The target is a DUF433 domain-containing protein from Cyanobacteriota: MTIAELRTQLLALTPAEKAEAIQTLIQTLDNGSLGITKTPGVCGGDACIANTRIPLWSVINYRRLGAGDRMILEAFPYLTAADLVNVWAYAEAHPEEIERAIQENEEIMQGDEED

The starting antibody Fv, with heavy (HC) and light (LC) chains each numbered sequentially: VH: EVQLVQSGAEVKKPGASVKVSCKASGYYFKFHLIYWVRQAPGQGLEWIGEIIPKSGETNFNEKFKSRATLTVDTSTSTAYLELSSLRSEDTAVYYCARGWGPGYWGQGTLVTVSS VL: DIQMTQSPSSLSASVGDRVTITCKASQNVNRSFAWFQQKPGKAPKGLIYSYSNLLSGVPSRFSGSGSGTDFTLTISSLQPEDFATYYCQQDLSVPVTFGQGTKVEIK

Computed backbone of the complex, before any changes:
């Protein structure tokens, strides 16, 4: 099915059918992914805050060490409070992915016990 | 208060190596990108490369990739730039800076390469 | 690589003048953009990040604007301590790149 064919079908829906289609599409959007991107070659493909190259795992490590929002925003000036909300939502929705990213970054170092 | 304090000026002969240190305080050194920039006399700013202390992950300007080594010692919160096979055109002030933002810069380290 | 092109390369102005410096990125750099001030013999100091956000302690006479590829730094009323070289920077993609610099000289 082409995009043009899909558009034609969507425009032919009744108002009630359009409402149901919108509801279905909204449900397929991962609210935890708002403002978060994964791009090959950026942060090794790990989840990053959109329109930056700041990986979520770094921000999350600041929180794990007890940093509050003010300290985090001072450390990452490109970020806003809304970005932090998106980071926490993503981490809650994707806990295994975030733990893997943290673990993989530690393994890349190989000599992390020296540090 | 965030501080980046660099090692003192160095004088080197062509073909030698130099290792510049950058001691960080006032933030979570282990989880935050740090990068290096140099400035030849009367010239602009040239990014050399970067390292994430926890993971050891690095990125380099291709110009320096074969001669530059970036390391960290997380126990002392210190980053190091080593530049080998020095030439007279490597004479510059070398800066470390906290990444992922326009953040904080070290005071600079003058490296002079002369016969 | 993302090229950052500043204009002008240098300018002379009097105390009290309005000064405008521009920076053009070869690709959209979004909010991962900053302006720096560097005085002779000193490290660069951040002034403005993203589009218009002043770093802490930066005087309000400094302002910024931009649209992802075209960025402007404005000093509304030039002061003697504003004699410096100004650099733009993108930090969206490696290699991190700077503009060539704009030297502001006080008449």
């Amino acid at each position: 099915m082409t995009i043009a064919e899909l558009r034609t079908q969507l425009l032919a829906l009744t108002p009630a059918e359009k409402a149901e289609a919108i509801q279905t599409l909204i449900q397929t959007l991962d609210n935890g992914s708002l403002g978060i991107t994964k791009t090959p070659g950026v942060c090794g493909g790990d989840a990053c805050i959109a329109n930056t190259r700041i990986p979520l795992w770094s921000v999350i490590n600041y929180r794990r060490l007890g940093a509050g929002d003010r300290m985090i925003l001072e450390a990452f000036p490109y970020l806003t409070a809304a970005d932090l909300v998106n980071v926490w939502a993503y981490a809650e929705a994707h806990p295994e992915e975030i733990e893997r990213a943290i673990q993989e970054n530690e393994e890349i170092m190989q000599g992390d016990e020296e540090d | 208060e965030v501080q980046l304090v660099q090692s003192g000026a160095e004088v080197k002969k062509p073909g030698a190596s130099v290792k510049v240190s950058c001691k960080a305080s006032g933030y979570y050194f282990k989880f935050h990108l740090i990068y290096w920039v140099r400035q030849a006399p009367g010239q602009g700013l040239e990014w050399i490369g970067e390292i994430i202390p926890k993971s050891g992950e690095t990125n380099f300007n291709e110009k320096f990739k074969s001669r530059a080594t970036l390391t960290v010692d997380t126990s002392t919160s210190t980053a190091y730039l080593e530049l080998s096979s020095l030439r007279s055109e490597d004479t510059a002030v070398y800066y470390c800076a906290r990444g992922w933002g326009p953040g904080y810069w070290g005071q600079g380290t003058l490296v002079t390469v002369s016969s | 690589d993302i090229q950052m092109t500043q204009s002008p390369s240098s300018l002379s102005a009097s105390v009290g003048d309005r000064v405008t410096i521009t920076c053009k990125a070869s690709q959209n750099v979004n909010r991962s953009f900053a302006w720096f001030q560097q005085k002779p013999g000193k490290a660069p100091k951040g002034l403005i990040y993203s589009y218009s956000n002043l770093l802490s302690g930066v005087p309000s006479r400094f302002s910024g604007s931009g649209s992802g590829t075209d960025f402007t730094l404005t000093i509304s009323s030039l002061q003697p301590e504003d004699f410096a070289t100004y650099y733009c920077q993108q930090d969206l993609s490696v290699p991190v790149t700077f503009g060539q610099g704009t030297k502001v000289e006080i008449k």

Every structure and effect described here is a computational prediction, unconfirmed by experiment.

The first mutant pairs HC Lys54Phe with LC Ser32Ala. The lysine forms a salt bridge with target Glu106, and the serine hydrogen-bonds to the backbone of target Asn51. Predicted affinity is essentially unchanged, so the starting design remains the reference, the best so far. The phenylalanine lies against target Trp57, Ile102, Asn105 and Glu106, perhaps offsetting the loss of both polar links.

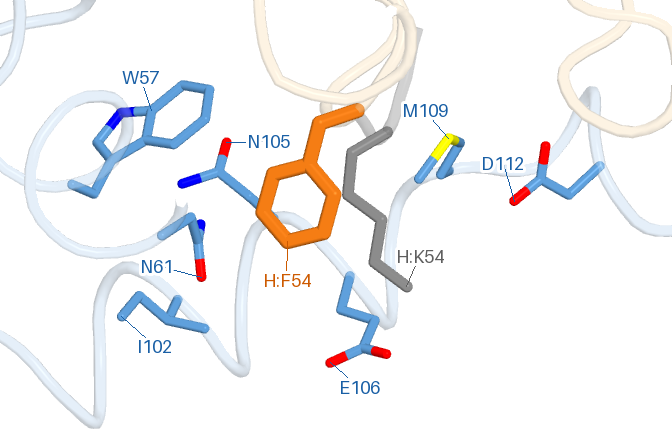
HC Lys54Phe, old side chain gray and new orange, with target residues including Trp57 and Glu106 in blue. The close-ups each come from a single predicted structure, whose polar contacts are dashed; some don't hold up in repeat predictions, and the text doesn't count them.

Next come HC Ile34Met and LC Asn30Tyr/Ser32Asn. The isoleucine has no lasting target contact, while both LC residues hydrogen-bond to target Asn51. The modelled interaction gets stronger, and this becomes the reference. LC Tyr30 rests on target Asn51, LC Asn32 keeps the backbone bond, and HC Tyr35 gains a bond to target Arg53. These contacts do not single out a responsible swap.

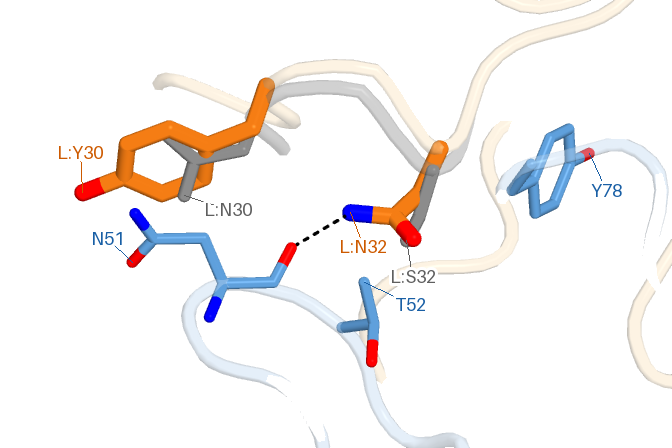
LC Asn30Tyr/Ser32Asn beside target Asn51, Thr52 and Tyr78.

HC Ile52Met/Lys54Tyr replaces an isoleucine touching target Trp57 and a lysine touching target Asn105 and Glu106. The pair is expected to enhance affinity and is carried forward. The methionine keeps its predecessor's contact, while the tyrosine covers target Trp57, Ile102, Asn105 and Glu106, hydrogen-bonding to Glu106 and the Ile102 backbone. A ring with a hydroxyl probably suits this partly polar surface, though the methionine may contribute.

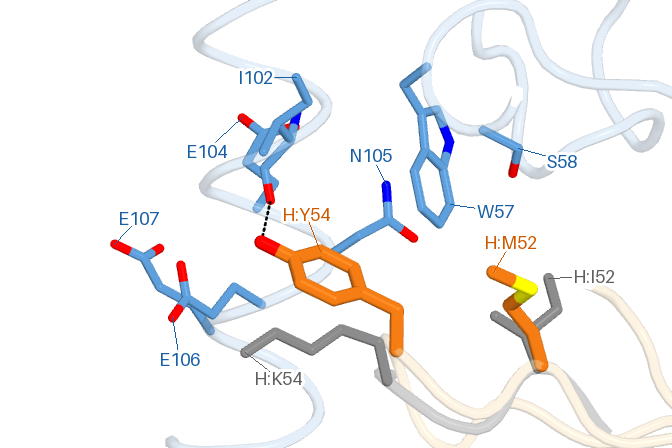
HC Ile52Met/Lys54Tyr with target Trp57, Ile102 and Glu106.

In HC Tyr28Phe/Pro102Ser, the outgoing tyrosine contacts target Tyr62, Leu65 and Met71, and the proline meets target Pro77 and Tyr78. Predicted affinity holds level, and the reference stands. The phenylalanine preserves the packing without the bond to target Leu65's backbone, and the serine makes little contact, suggesting that neither that bond nor the proline is essential.

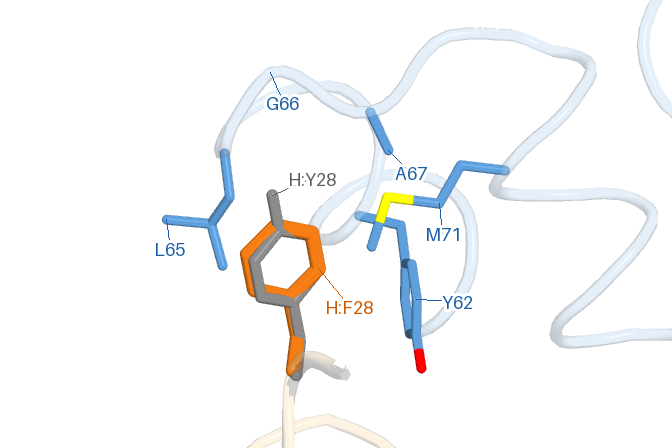
HC Tyr28Phe near target Tyr62, Leu65 and Met71.

HC Met52Glu/Tyr54Lys with LC Ser restored through Asn32Ser changes two residues on target Trp57 and one touching target Asn51, Thr52 and Tyr78. Predicted affinity decreases sharply. The glutamate leaves target Trp57, and the lysine lacks the tyrosine's hydrogen bonds. A carboxylate is likely a poor substitute for methionine against an aromatic ring.

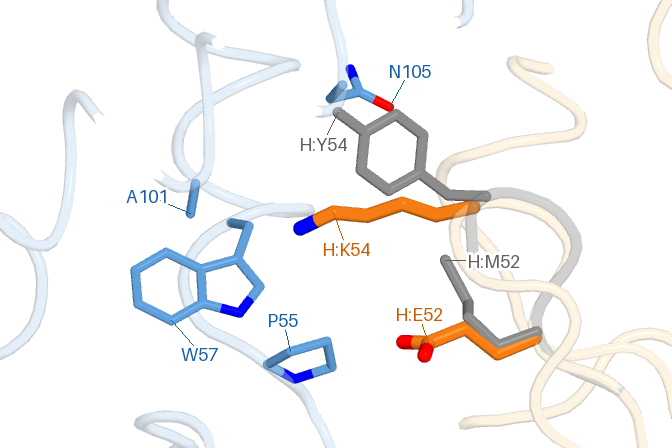
HC Met52Glu/Tyr54Lys near target Pro55, Trp57 and Asn105, with the old binder overlaid on the new pose.

HC Tyr27Trp/Tyr28Trp/His32Trp enlarges three residues around target Tyr62, which the first grazes, the second leans on and the third hydrogen-bonds. This is predicted to destabilize the complex severely. HC Trp32 retains contact with target Ala75 and Phe76 but loses the histidine's hydrogen bonds, and links to target Glu74 vanish elsewhere. The added bulk may not fit.

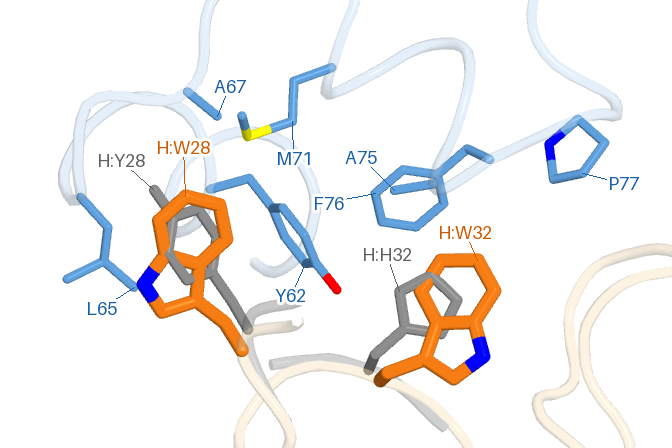
HC Tyr28Trp/His32Trp among target Tyr62, Leu65, Ala75 and Phe76.

HC Tyr54Gly with LC Tyr30Asn/Asn32Ser removes the ring spanning target Trp57 and Glu106 and reverts two neighbours of target Asn51. The modelled interaction gets weaker. Both LC residues bond to that asparagine, but glycine only skims target Asn105 and Met109. Lost packing is a plausible cause, alongside the reversions.

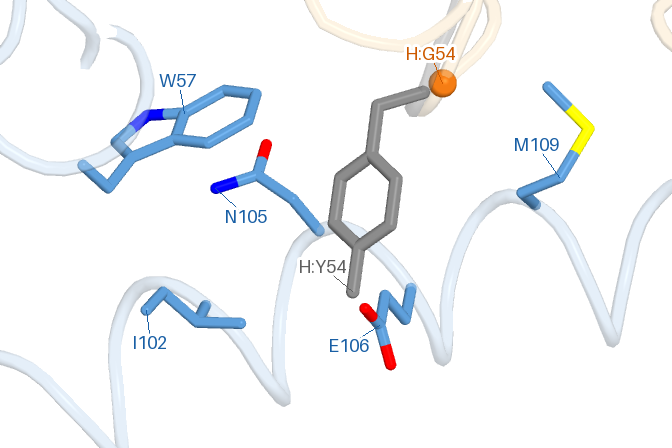
HC Tyr54Gly facing target Trp57, Asn105 and Glu106.

With HC Leu33Pro/Ser55Asn/Pro102Ser, the old leucine brushes target Arg53, the serine touches Asn105, and the proline sits on Pro77 and Tyr78. Predicted affinity increases, and all three swaps enter the reference. HC Asn55 hydrogen-bonds to target Asn105, while the other two make little or no contact. The amide's longer reach may explain the gain, as might altered loop shapes.

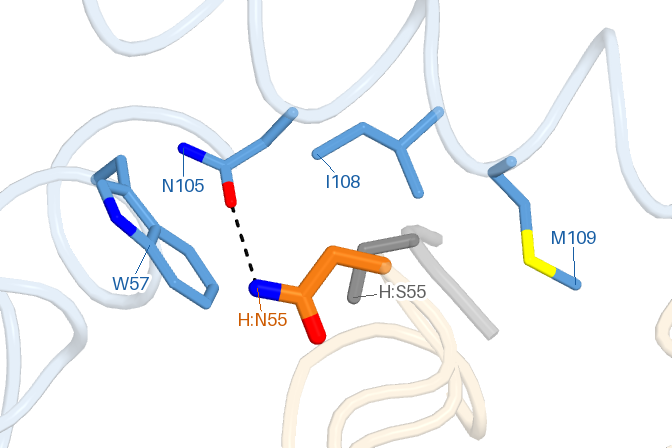
HC Ser55Asn beside target Trp57, Asn105 and Met109.

LC Tyr30Leu/Arg31Leu replaces a tyrosine on target Asn51 and an arginine that bonds to target Tyr78's backbone and pairs with Asp83. The mutant is expected to reduce affinity greatly. LC Leu30 still meets target Asn51, but LC Leu31 can make neither polar link, so losing the arginine is the likelier cause.

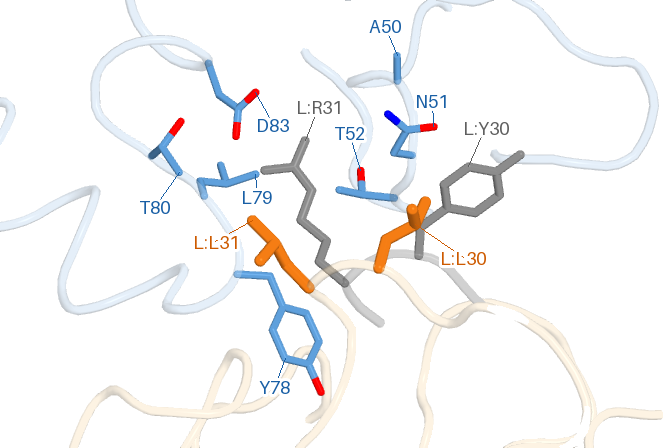
LC Tyr30Leu/Arg31Leu with target Asn51, Tyr78 and Asp83.

HC Tyr28Asp/Tyr54Ile comes with LC Val94Ile. The tyrosines cover the target's Leu65 and Trp57 patches, respectively, and the valine just reaches target Arg53. The modelled interaction gets much weaker. Although LC Ile94 settles against that arginine, HC Asp28 loses target Met71 and HC Ile54 makes no hydrogen bonds. Placing a charge on the hydrophobic Leu65 patch is probably costly.

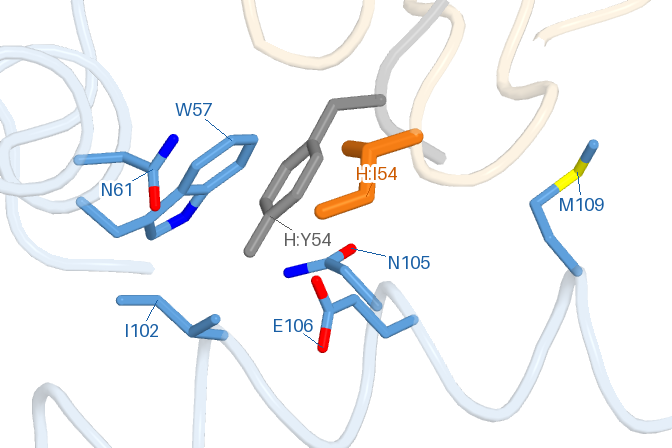
HC Tyr54Ile near target Trp57, Asn61 and Glu106.

Another mutant combines HC Tyr54Ile with LC Asn32Asp/Ser50Thr. The tyrosine bonds to target Asn61, Ile102 and Glu106, the asparagine bonds to target Asn51, and the serine grazes target Tyr78. Predicted affinity decreases. The isoleucine keeps the packing and the aspartate touches target Thr52, but those bonds disappear, presumably because neither side chain can donate one.

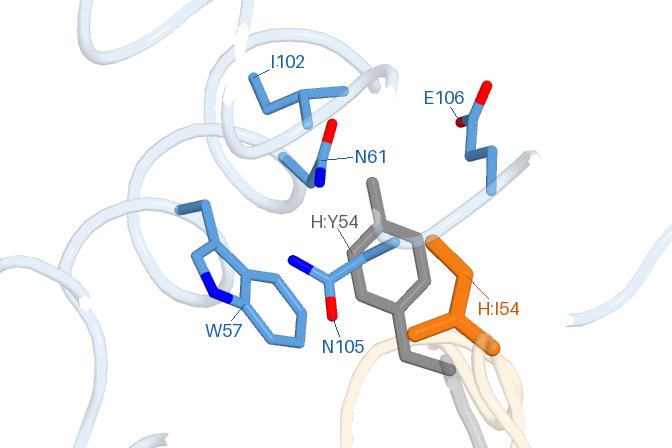
HC Tyr54Ile alongside target Trp57, Ile102 and Asn105.

HC Tyr54Val/Trp100Met exchanges that same tyrosine and a tryptophan nestled among target Arg53, Ile54, Pro55, Ser58, Phe76 and Tyr78. Together they are predicted to destabilize the complex. The methionine reaches only target Arg53 and Ile54, and the valine only Trp57 and Glu106. Both replacements appear too small.

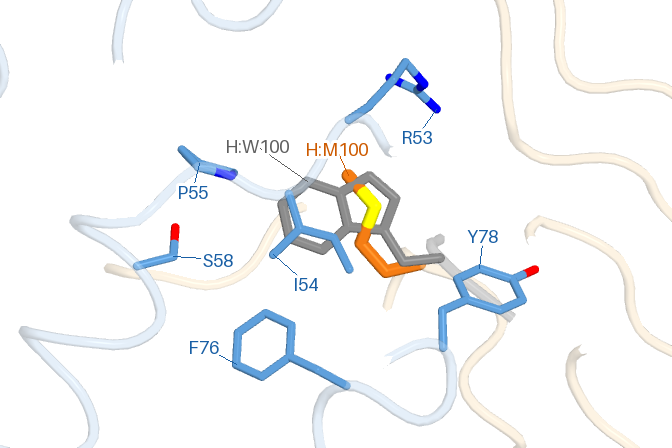
HC Trp100Met among target Arg53, Ile54, Phe76 and Tyr78.

HC Tyr28Phe/Met52Phe/Tyr54Arg alters one residue on target Leu65 and two on target Trp57. These swaps are expected to reduce affinity. The arginine forms a salt bridge with target Glu106, but HC Phe52 loses steady contact. Since HC Phe28 seemed tolerated earlier, the other two are the stronger suspects.

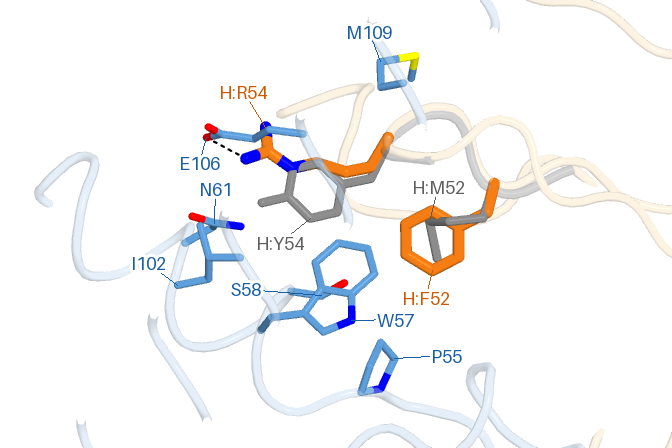
HC Met52Phe/Tyr54Arg near target Trp57 and Glu106.

HC Tyr54Lys/Asn55Ser with LC Asn32Ser reverts residues that hydrogen-bond to target Glu106, Asn105 and Asn51, respectively. The modelled interaction gets weaker. The lysine pairs with target Glu106, while HC Ser55 makes only glancing contact. A salt bridge apparently cannot repay the combined losses.

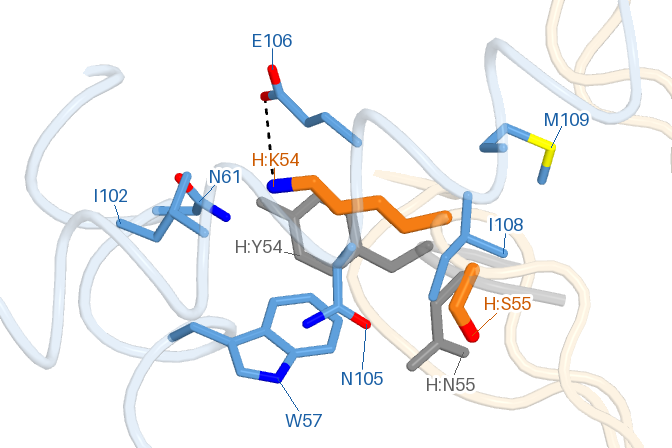
HC Tyr54Lys/Asn55Ser with target Trp57, Asn105 and Glu106.

In HC Phe31Met/Asn59Glu, the original phenylalanine touches target Ser58, Asn61, Tyr62 and Leu65, and the asparagine scarcely meets target Arg53. Predicted affinity stays about the same, so the reference is retained. The methionine keeps the backbone bond to target Ser58 and contact with Asn61 and Tyr62, which may be enough.

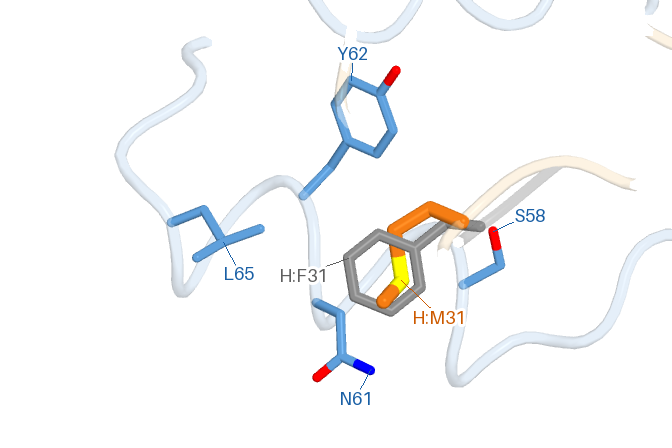
HC Phe31Met against target Ser58, Asn61, Tyr62 and Leu65.

LC Tyr49Ile/Asp91Gln/Leu92Glu replaces a tyrosine on target Pro77 and Tyr78, an aspartate bonded to target Tyr78 and Arg53, and a leucine whose backbone bonds to that arginine. Predicted affinity decreases. The isoleucine keeps both contacts, but the glutamine loses the bond to target Tyr78 and the glutamate the bond to Arg53, which plausibly accounts for the drop.

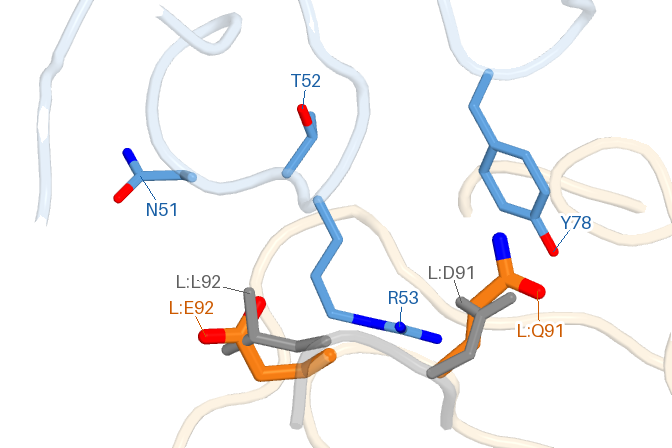
LC Asp91Gln/Leu92Glu beside target Asn51, Arg53 and Tyr78.

The best design carries HC Leu33Pro/Ile34Met/Ile52Met/Lys54Tyr/Ser55Asn/Pro102Ser and LC Asn30Tyr/Ser32Asn. Its interface is confidently modelled, and its predicted affinity is far above that of the start.

Its sequence: VH: EVQLVQSGAEVKKPGASVKVSCKASGYYFKFHPMYWVRQAPGQGLEWIGEIMPYNGETNFNEKFKSRATLTVDTSTSTAYLELSSLRSEDTAVYYCARGWGSGYWGQGTLVTVSS VL: DIQMTQSPSSLSASVGDRVTITCKASQNVYRNFAWFQQKPGKAPKGLIYSYSNLLSGVPSRFSGSGSGTDFTLTISSLQPEDFATYYCQQDLSVPVTFGQGTKVEIK

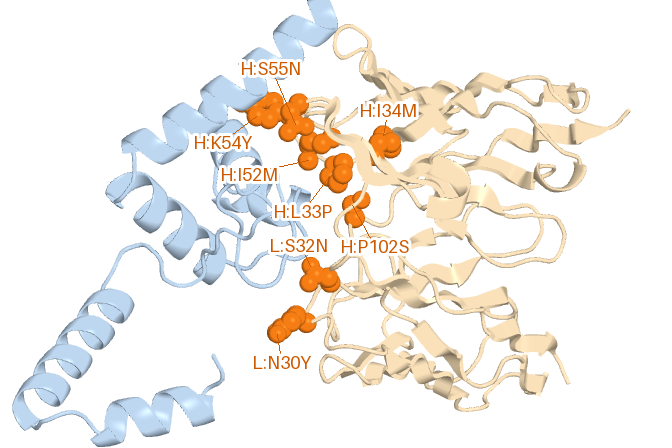
The final complex, target pale blue and binder pale orange, with side chains changed from the start as orange spheres.

The predictions favor a binder that combines aromatic packing with well-placed hydrogen bonds, although every swap comes in a group and individual roles remain inferences. Around target Trp57, Asn105 and Glu106, they prefer HC Tyr54, flanked by a flexible hydrophobic side chain at HC 52 and an amide at HC 55. The target's Tyr62, Leu65 and Met71 patch suits tyrosine or phenylalanine at HC 28, phenylalanine or methionine at HC 31, and a compact hydrogen-bonding histidine at HC 32.

Around target Arg53 and Tyr78, they favor the broad ring of HC Trp100 and the hydrogen bonds of LC Asp91 and the LC Leu92 backbone. LC Arg31 supplies a positive charge for target Asp83, while LC Tyr30 and Asn32 engage target Asn51. They argue against acids at HC 28 or 52 and LC 32 or 92, clustered tryptophans near target Tyr62, and giving up HC Tyr54, HC Trp100 or LC Arg31.